Designing a minibinder against a ribosomal protein acetyltransferase

The target is [ribosomal protein bS18]-alanine N-acetyltransferase from a Nocardioidaceae bacterium.

Target sequence: MRLRTARLDDVPALARLERDCFGDQAWSEAVVQAELADVPGIRYVVIAAEGDSLVGYGVLTVASETADIQRVAVAAGCRRRGTGRRLLAELLHEASRRGCSTVLLELAADNVAARALYAAAGLSTVTARQDYYGPGRDAVVMSRSLDGGTAGSE

Starting binder sequence: MIFIRIERKKLKNGDIKIYIIIRDGFFDKKGRPMEKEKIIILTIDKKGKISLESVRQIERPPNQQLV

Structure prediction before any mutation:
């Protein structure tokens, strides 16, 4: 498994991954293309590949001192192999390289596995957003300071 | 619900760059959660002249993670 920056010719494969991961809440092909068009400006998009197969990706948005992790998505057959951890580590590294002092992300409040993964990377819950993903489907907002360190001590 | 974040950065030439990030959540006509994101970037020079560097806007399902 190898990380590389996404290119515009990755858009069809990324759109397929989005549909497989998020169903009717997937980003459309047009949205994925629009996110890539701002690279390297305010976006950073990294993919995880195994041979020719796209197995995951991450999307970072940077404004001045704060970075937003908009997506970390791993193909269903590839989860629990450390791909999400490596994508997250890469996004945190890039946020630090761009001079950010803070990273933020949203995720489903009931996604216990993902919350544990992000907590292990040093993020903590700072607020919640009621009904963010639909009625009764709350999000938590997790955050981490980037000052004085990189992702994952050791 | 609307979320707004405003940040500034002082550039090496003394100009100030302002980032305005607006995210406005809504539900589409099928009841699916959506978010309108607008990002506005301004530059203010030493004389206070404001220049619009960029405006970008996109509508999409909200940010989410699946690992």
């Amino acid at each position: 498994m190898r990380l590389r920056t996404a290119r515009l010719d990755d858009v069809p494969a990324l759109a397929r991954l989005e549909r497989d991961c998020f169903g009717d809440q997937a980003w459309s092909e047009a949205v994925v293309q629009a996110e890539l068009a701002d690279v390297p400006g305010i976006r950073y998009v990294v993919i995880a590949a195994e041979g020719d197969s796209l197995v995951g990706y991450g999307v970072l948005t940077v404004a001045s001192e704060t970075a937003d992790i908009q997506r970390v998505a791993v193909a269903a057959g590839c989860r629990r192999r450390g791909t999400g951890r490596r994508l997250l580590a890469e996004l945190l590294h890039e946020a630090s390289r761009r001079g950010c002092s803070t990273v933020l992300l949203e995720l489903a409040a009931d996604n216990v596995a993902a919350r544990a993964l992000y907590a292990a990377a040093g993020l903590s819950t700072v607020t919640a957003r009621q009904d963010y993903y639909g009625p009764g489907r709350d999000a938590v907002v997790m955050s981490r300071s980037l000052d004085g360190g990189t992702a994952g001590s050791e | 619900m609307i979320f707004i974040r405003i940040e500034r950065k002082k550039l090496k030439n003394g100009d100030i760059k302002i980032y305005i990030i607006i995210r406005d959540g809504f539900f589409d006509k099928k009841g699916r959660p959506m978010e309108k994101e607008k990002i506005i970037i301004l530059t203010i020079d030493k004389k206070g002249k404001i220049s619009l560097e960029s405006v970008r806007q996109i509508e999409r399902p909200p940010n989410q993670q699946l690992v």

Every effect described here rests on a model's rating of a predicted interface, so structures and outcomes alike are computed rather than measured.

What happens if the binder takes E to Q at position 59, P to D at 61, Q to R at 64 and L to F at 66? Computed binding goes down sharply. In the binder's tail loop, F66 loses the packing that leucine had against target C21, F22 and R79, along with a backbone hydrogen bond to V74. Binder R64 leaves target F22 and Y133, while D61 gains a salt bridge to target R71 but stops resting on W27. The lost packing may outweigh the new polar contacts. The starting design remains the parent, on which the next variant is built.

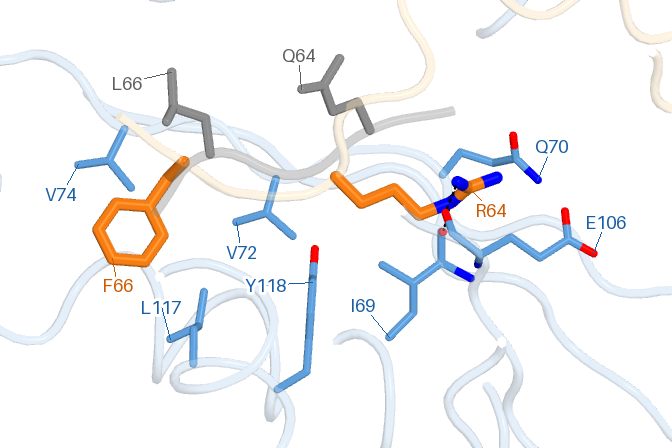
Q to R at 64 and L to F at 66, with old side chains gray, new ones orange, and target residues, including Q70, V72 and Y118, blue. Dashes in these pictures mark polar contacts in a single prediction; only those that persist from model to model count as bonds in the text.

How about F to I at position 3, T to K at 43, P to L at 62 and Q to H at 65? Computed binding is essentially unchanged. Binder Q65 lies against target R71, L107 and Y118, hydrogen bonding to Y118 and nearby backbone. Histidine, which can also donate and accept hydrogen bonds, preserves much of this, and L62 keeps proline's contacts. None of these mutations is carried forward.

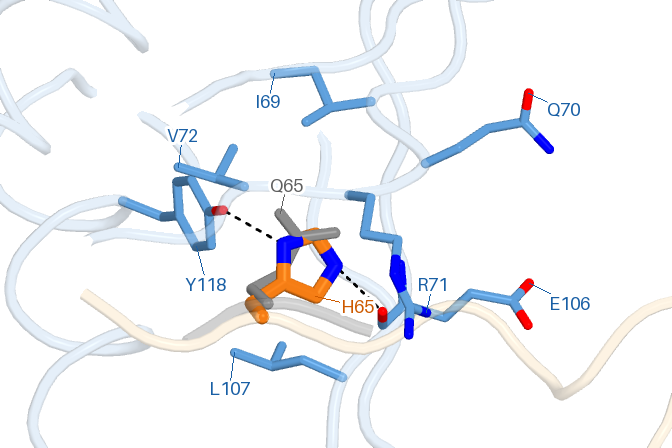
Q to H at 65, among target R71, E106, L107 and Y118.

Suppose we pair R to T at position 5 with Q to Y at 65: what then? This variant is predicted to bind far worse. On the binder's first strand, R5 touches target T66 and forms a salt bridge with D68, and the short, neutral threonine does neither. Binder Y65 packs widely but lacks the hydrogen bond to target Y118. Either loss could matter.

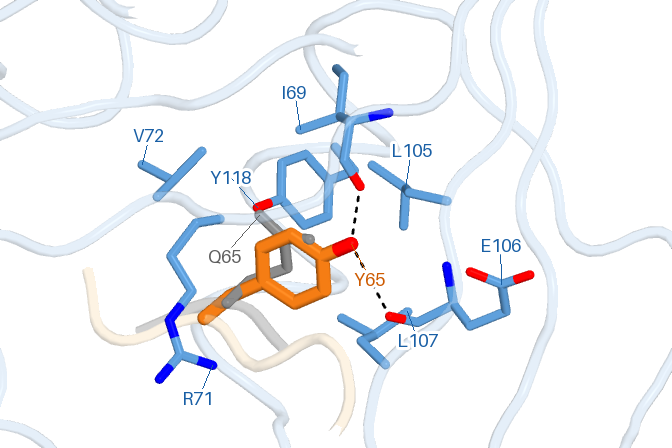
Q to Y at 65, with target I69, V72, L107 and Y118.

What follows from Y to E at position 19 and P to L at 61? Computed binding drops steeply. In the parent, Y19 on the second strand covers target A63 and S64, and P61 on the fourth sits against target Q25 and W27. The variant cannot be placed reliably on the target, so we cannot say what the new side chains do.

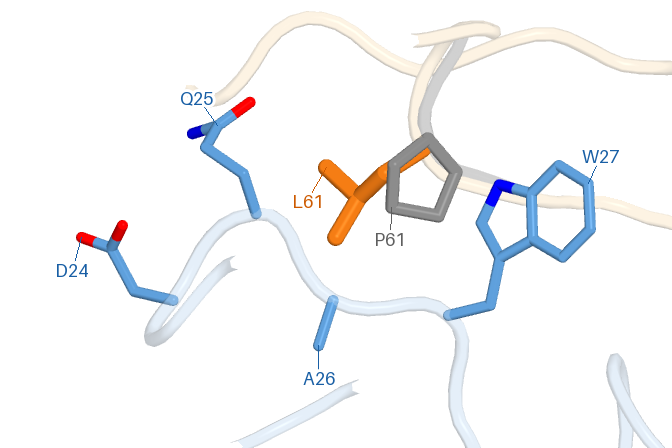
P to L at 61, beside target Q25, A26 and W27.

Where does R to S at position 5, together with P to W at 33, take us? The variant is predicted to bind much worse. On the third strand, W33 leaves target Q25 and spreads over the target loop from Y132 to P135. Serine, like threonine before it, loses target T66 and D68. This repeated loss suggests that binder R5 matters, although it has not been mutated alone.

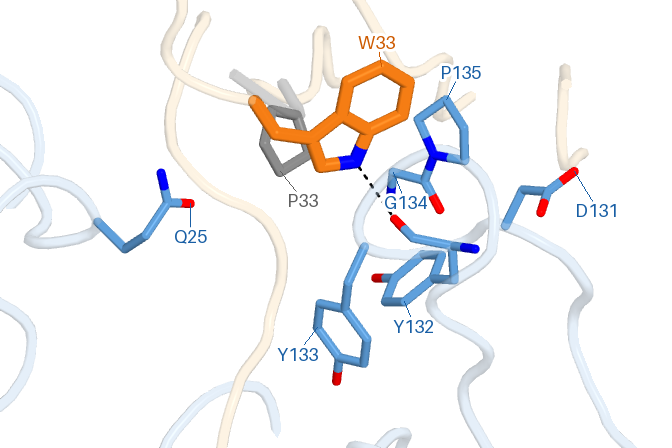
P to W at 33, with target Q25, Y132, Y133 and P135.

Farther along the third strand, what do E to P at position 35 and E to Q at 37 do? Computed binding goes down a long way, and no dependable pose emerges. In the parent, binder E35 hydrogen bonds to target Y132, and binder E37 forms a salt bridge with target R43. Glutamine lacks that charge and proline may disturb the strand, but these are only chemical inferences.

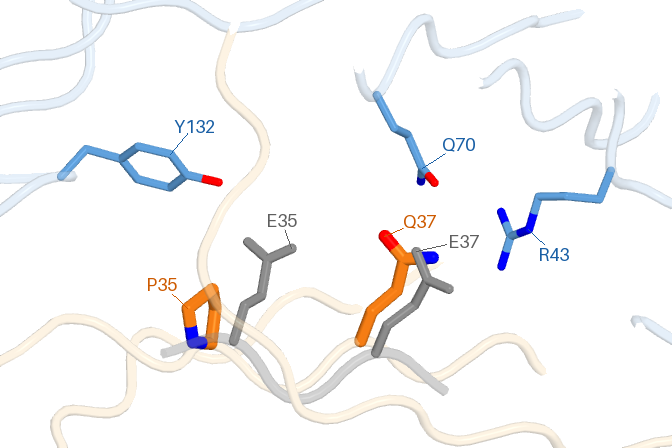
E to P at 35 and E to Q at 37, near target R43, Q70 and Y132.

What would you expect from R to V at position 60 and P to N at 61? The pair is predicted to bind far worse. Binder R60 lies across target W27 and V31 and pairs its charge with target E35, whereas valine reaches only V31. Asparagine retains proline's contacts, so the missing length and charge at 60 are a plausible cause, though losing proline's rigidity could also count.

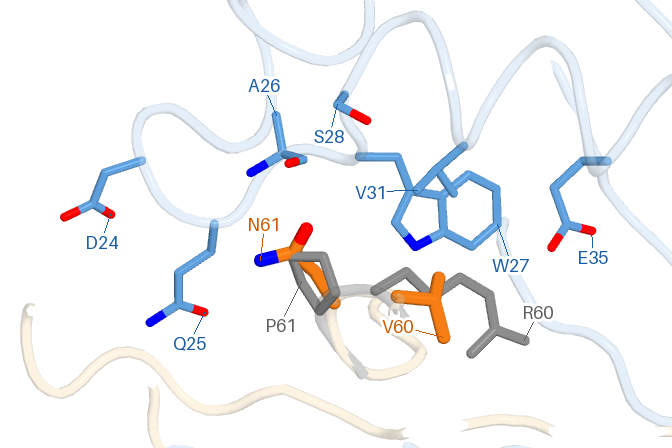
R to V at 60 and P to N at 61, with target W27, V31 and E35.

What if the mutations are R to K at position 60 and L to K at 66? Computed binding goes up, and this variant becomes the parent. Binder K60 keeps arginine's packing and salt bridge. Binder K66 still rests against target C21, F22 and R79, as lysine's long hydrocarbon stem allows, but brings a positive charge close to R79. Elsewhere, binder E37 gains a hydrogen bond to target Q70, and binder R23 trades target D68 for Y132. The contacts do not clearly explain the gain.

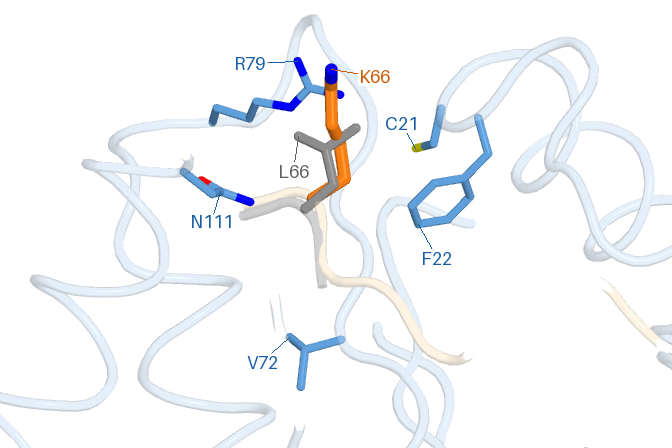
L to K at 66, beside target C21, F22 and R79.

How does this parent respond to R to H at position 56 and I to V at 58? It is predicted to bind better, and both mutations are carried forward. These fourth-strand positions face a target helix. Binder R56 had a salt bridge with target E35 but sat near the positive R43. Histidine instead hydrogen bonds to target D38 and fits against D38 and I42, while V58 stays on target V31. Less repulsion and a closer fit may both help.

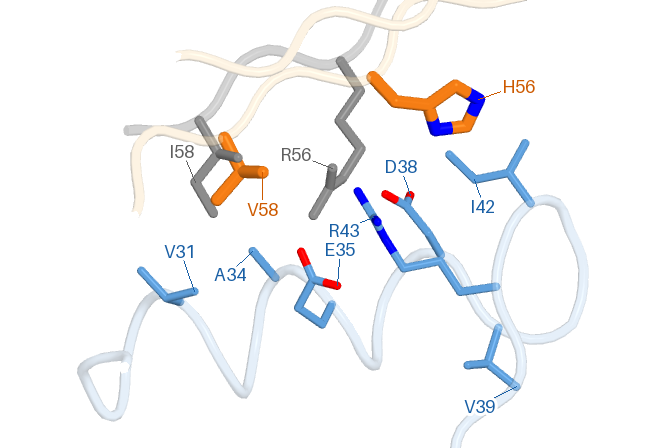
R to H at 56 and I to V at 58, with target V31, D38, I42 and R43.

What comes of H to R at position 56 along with Q to P at 65? Computed binding goes down. Arginine returns to the neighborhood of target R43, although it pairs with target E35 and D38. Proline touches target V72, A114, L117 and Y118 but makes none of glutamine's hydrogen bonds. Packing alone may be too little at 65, and the reversal at 56 may share the cost.

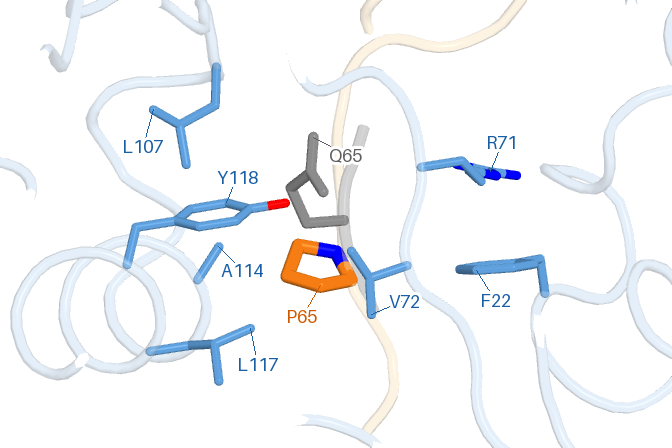
Q to P at 65, among target V72, A114, L117 and Y118.

Now take E to S at position 7, V to I at 58, Q to H at 65 and K to I at 66: which way does it go? This variant is predicted to bind worse. The new residues at 58, 65 and 66 preserve most of the old contacts. On the first strand, however, E7 hydrogen bonded to the target backbone from S64 to T66 and to the T66 side chain, and serine bonds only to the backbone of A63. That shorter reach is the likeliest explanation.

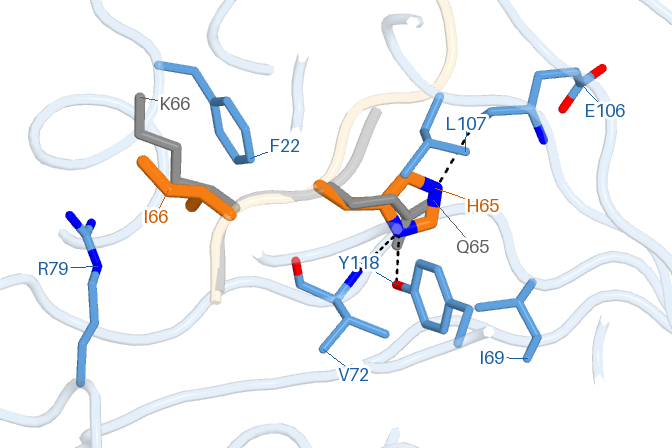
Q to H at 65 and K to I at 66, with target F22, V72, R79 and Y118.

What about F to W at position 3, Y to W at 19, E to R at 37 and P to V at 61? Computed binding falls sharply. Both tryptophans keep the earlier contacts, and W3 adds target Y132. Binder R37 swaps a salt bridge with target R43 for one with D68, while binder R5 loses its own bridge to D68, so the two arginines may compete. Binder V61 also stops packing against target W27, another possible cost.

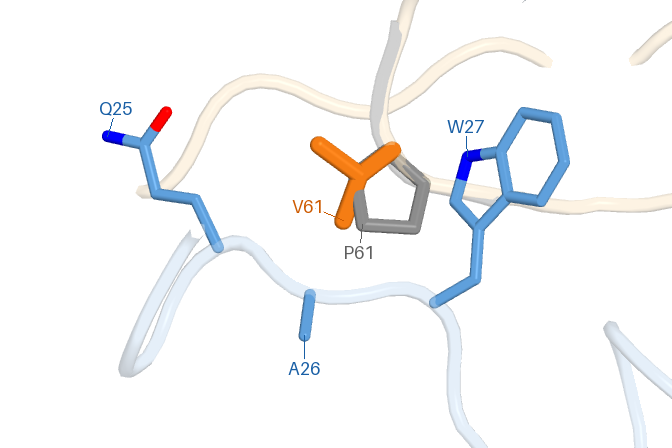
P to V at 61, next to target Q25, A26 and W27.

How do F to G at position 3, K to T at 9, R to H at 32 and Q to N at 65 fare? Together they are predicted to bind worse. Glycine gives up the first strand's contact with target R129, H32 only grazes target D24, and position 9 stays peripheral. Asparagine, a carbon shorter than glutamine, holds on to target Y118 but loses I69, R71, E106 and L107, which suggests that length matters at 65.

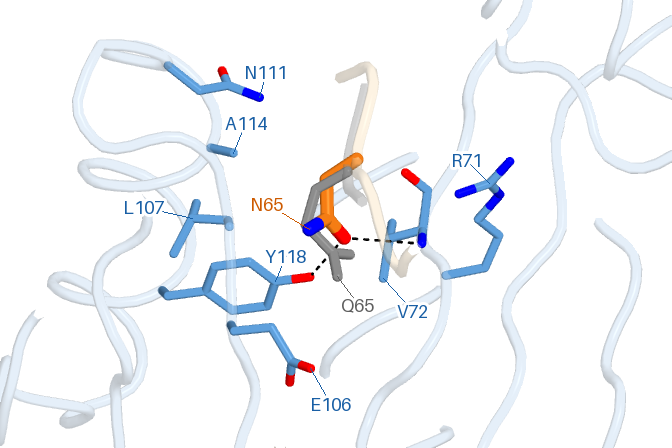
Q to N at 65, with target V72, L107, N111 and Y118.

What is the effect of I to V at position 21, G to P at 25, E to Q at 35 and P to A at 62? Computed binding goes up, and all four enter the parent. On the second strand, P25 now lies against target Y132, where glycine had no lasting contact. Binder Q35 and A62 both let go of Y132, though A62 keeps target Y133, and V21 eases away from target A63. The proline ring, together with a new contact from binder F27 to target Y133, may suit this aromatic loop, but no single mutation can be credited.

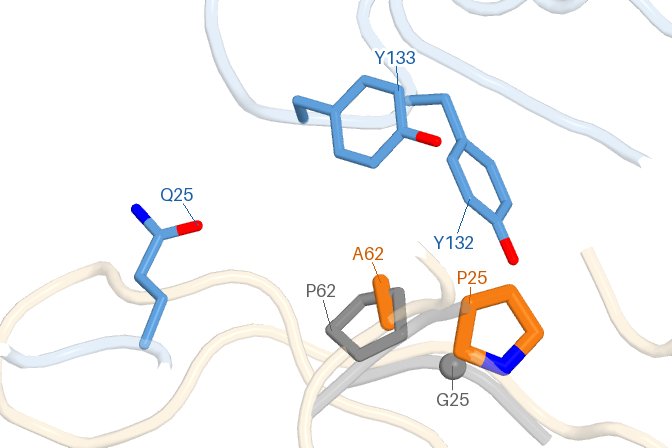
G to P at 25 and P to A at 62, near target Q25, Y132 and Y133.

And if we make V to W at position 21 and P to W at 61? The result is predicted to bind far worse. Binder W21 still only brushes target A63, while W61 loses target Q25 and W27 altogether. The binder shifts on the target, and its R32 and P33 come away from target D24 and Q25. The large ring probably fits poorly where proline sat.

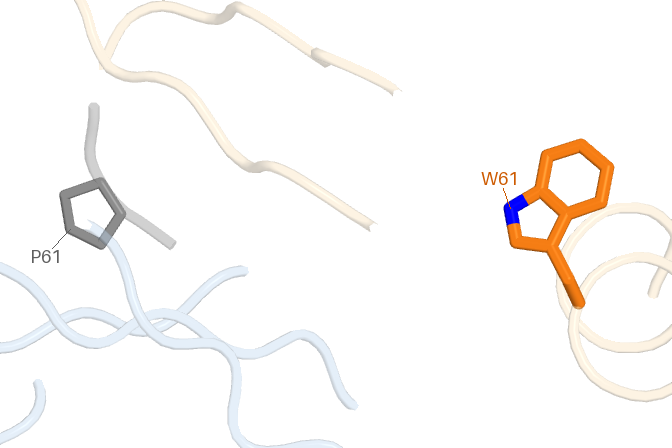
P to W at 61, with the old binder laid onto the new pose and no target residue near enough to draw.

What do R to H at position 32 and K to G at 66 bring? Computed binding stays about level, so the parent is retained. On the third strand, H32 hydrogen bonds to target D24 and touches Q25. Glycine loses the packing against target C21 and F22 but keeps the backbone hydrogen bonds to V72 and V74. Recall that F66 lost the V74 bond: the backbone may matter more here than the side chain.

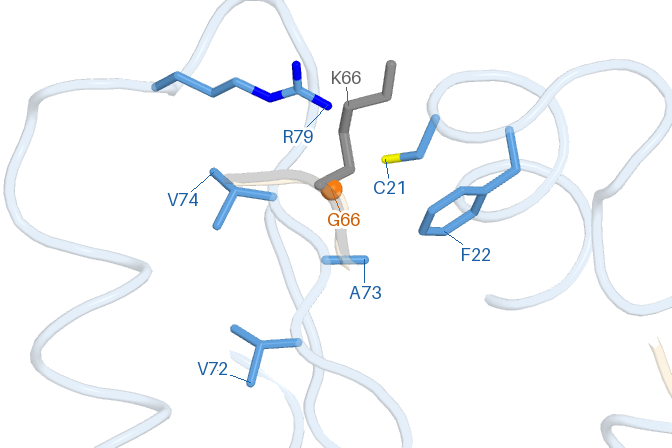
K to G at 66, with target F22, V72, V74 and R79.

What happens with F to Y at position 27 and P to M at 61? The variant is predicted to bind about as well as the parent, and neither mutation is kept. On the second strand, Y27 trades target Y133 for P135 and a hydrogen bond to the backbone of D131. Binder M61 rests on target Q25 and A26, and its backbone bonds to W27. Methionine's flexibility may let it fit, so proline does not seem indispensable.

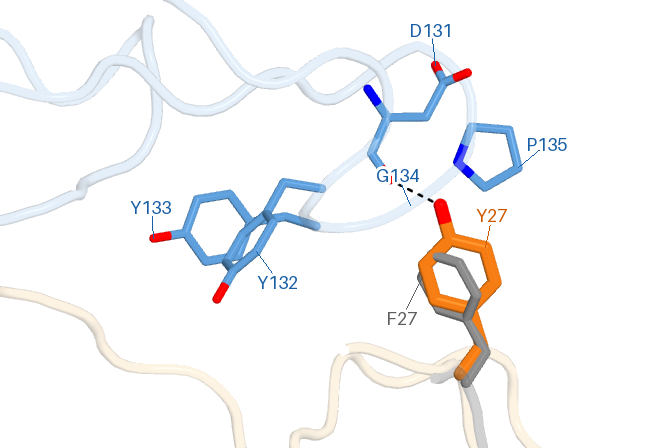
F to Y at 27, along the target loop from D131 to P135.

The best design overall is predicted to bind far better than the start. It carries I to V at position 21, G to P at 25, E to Q at 35, R to H at 56, I to V at 58, R to K at 60, P to A at 62 and L to K at 66.

Final binder sequence: MIFIRIERKKLKNGDIKIYIVIRDPFFDKKGRPMQKEKIIILTIDKKGKISLESVHQVEKPANQQKV

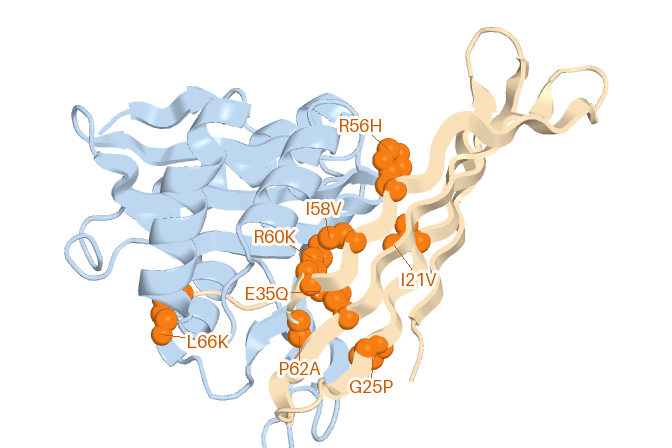
The final complex, with the target pale blue, the binder pale orange and the side chains that differ from the start as orange spheres.

So what does this target want from a binder? The mutations came in groups, so each preference is an inference. In the tail, the predictions favor glutamine or histidine at binder position 65, able both to reach target L107 and to hydrogen bond with Y118, and a backbone at 66 that pairs with target V72 and V74. On the fourth strand, they favor histidine at 56 by target D38, a small hydrophobic residue at 58 on target V31, a long positive side chain at 60 for target W27 and E35, and proline at 61, with methionine tolerated. Elsewhere they favor binder R5 opposite target D68, binder E7 along the target backbone near T66, binder E37 opposite target R43, and rings at 25 and 27 against the target's Y132 loop. They argue against shortening 5, 7 or 60, removing the negative charge at 37, placing tryptophan or most of the other tested residues at 61, and putting proline, asparagine or tyrosine at 65.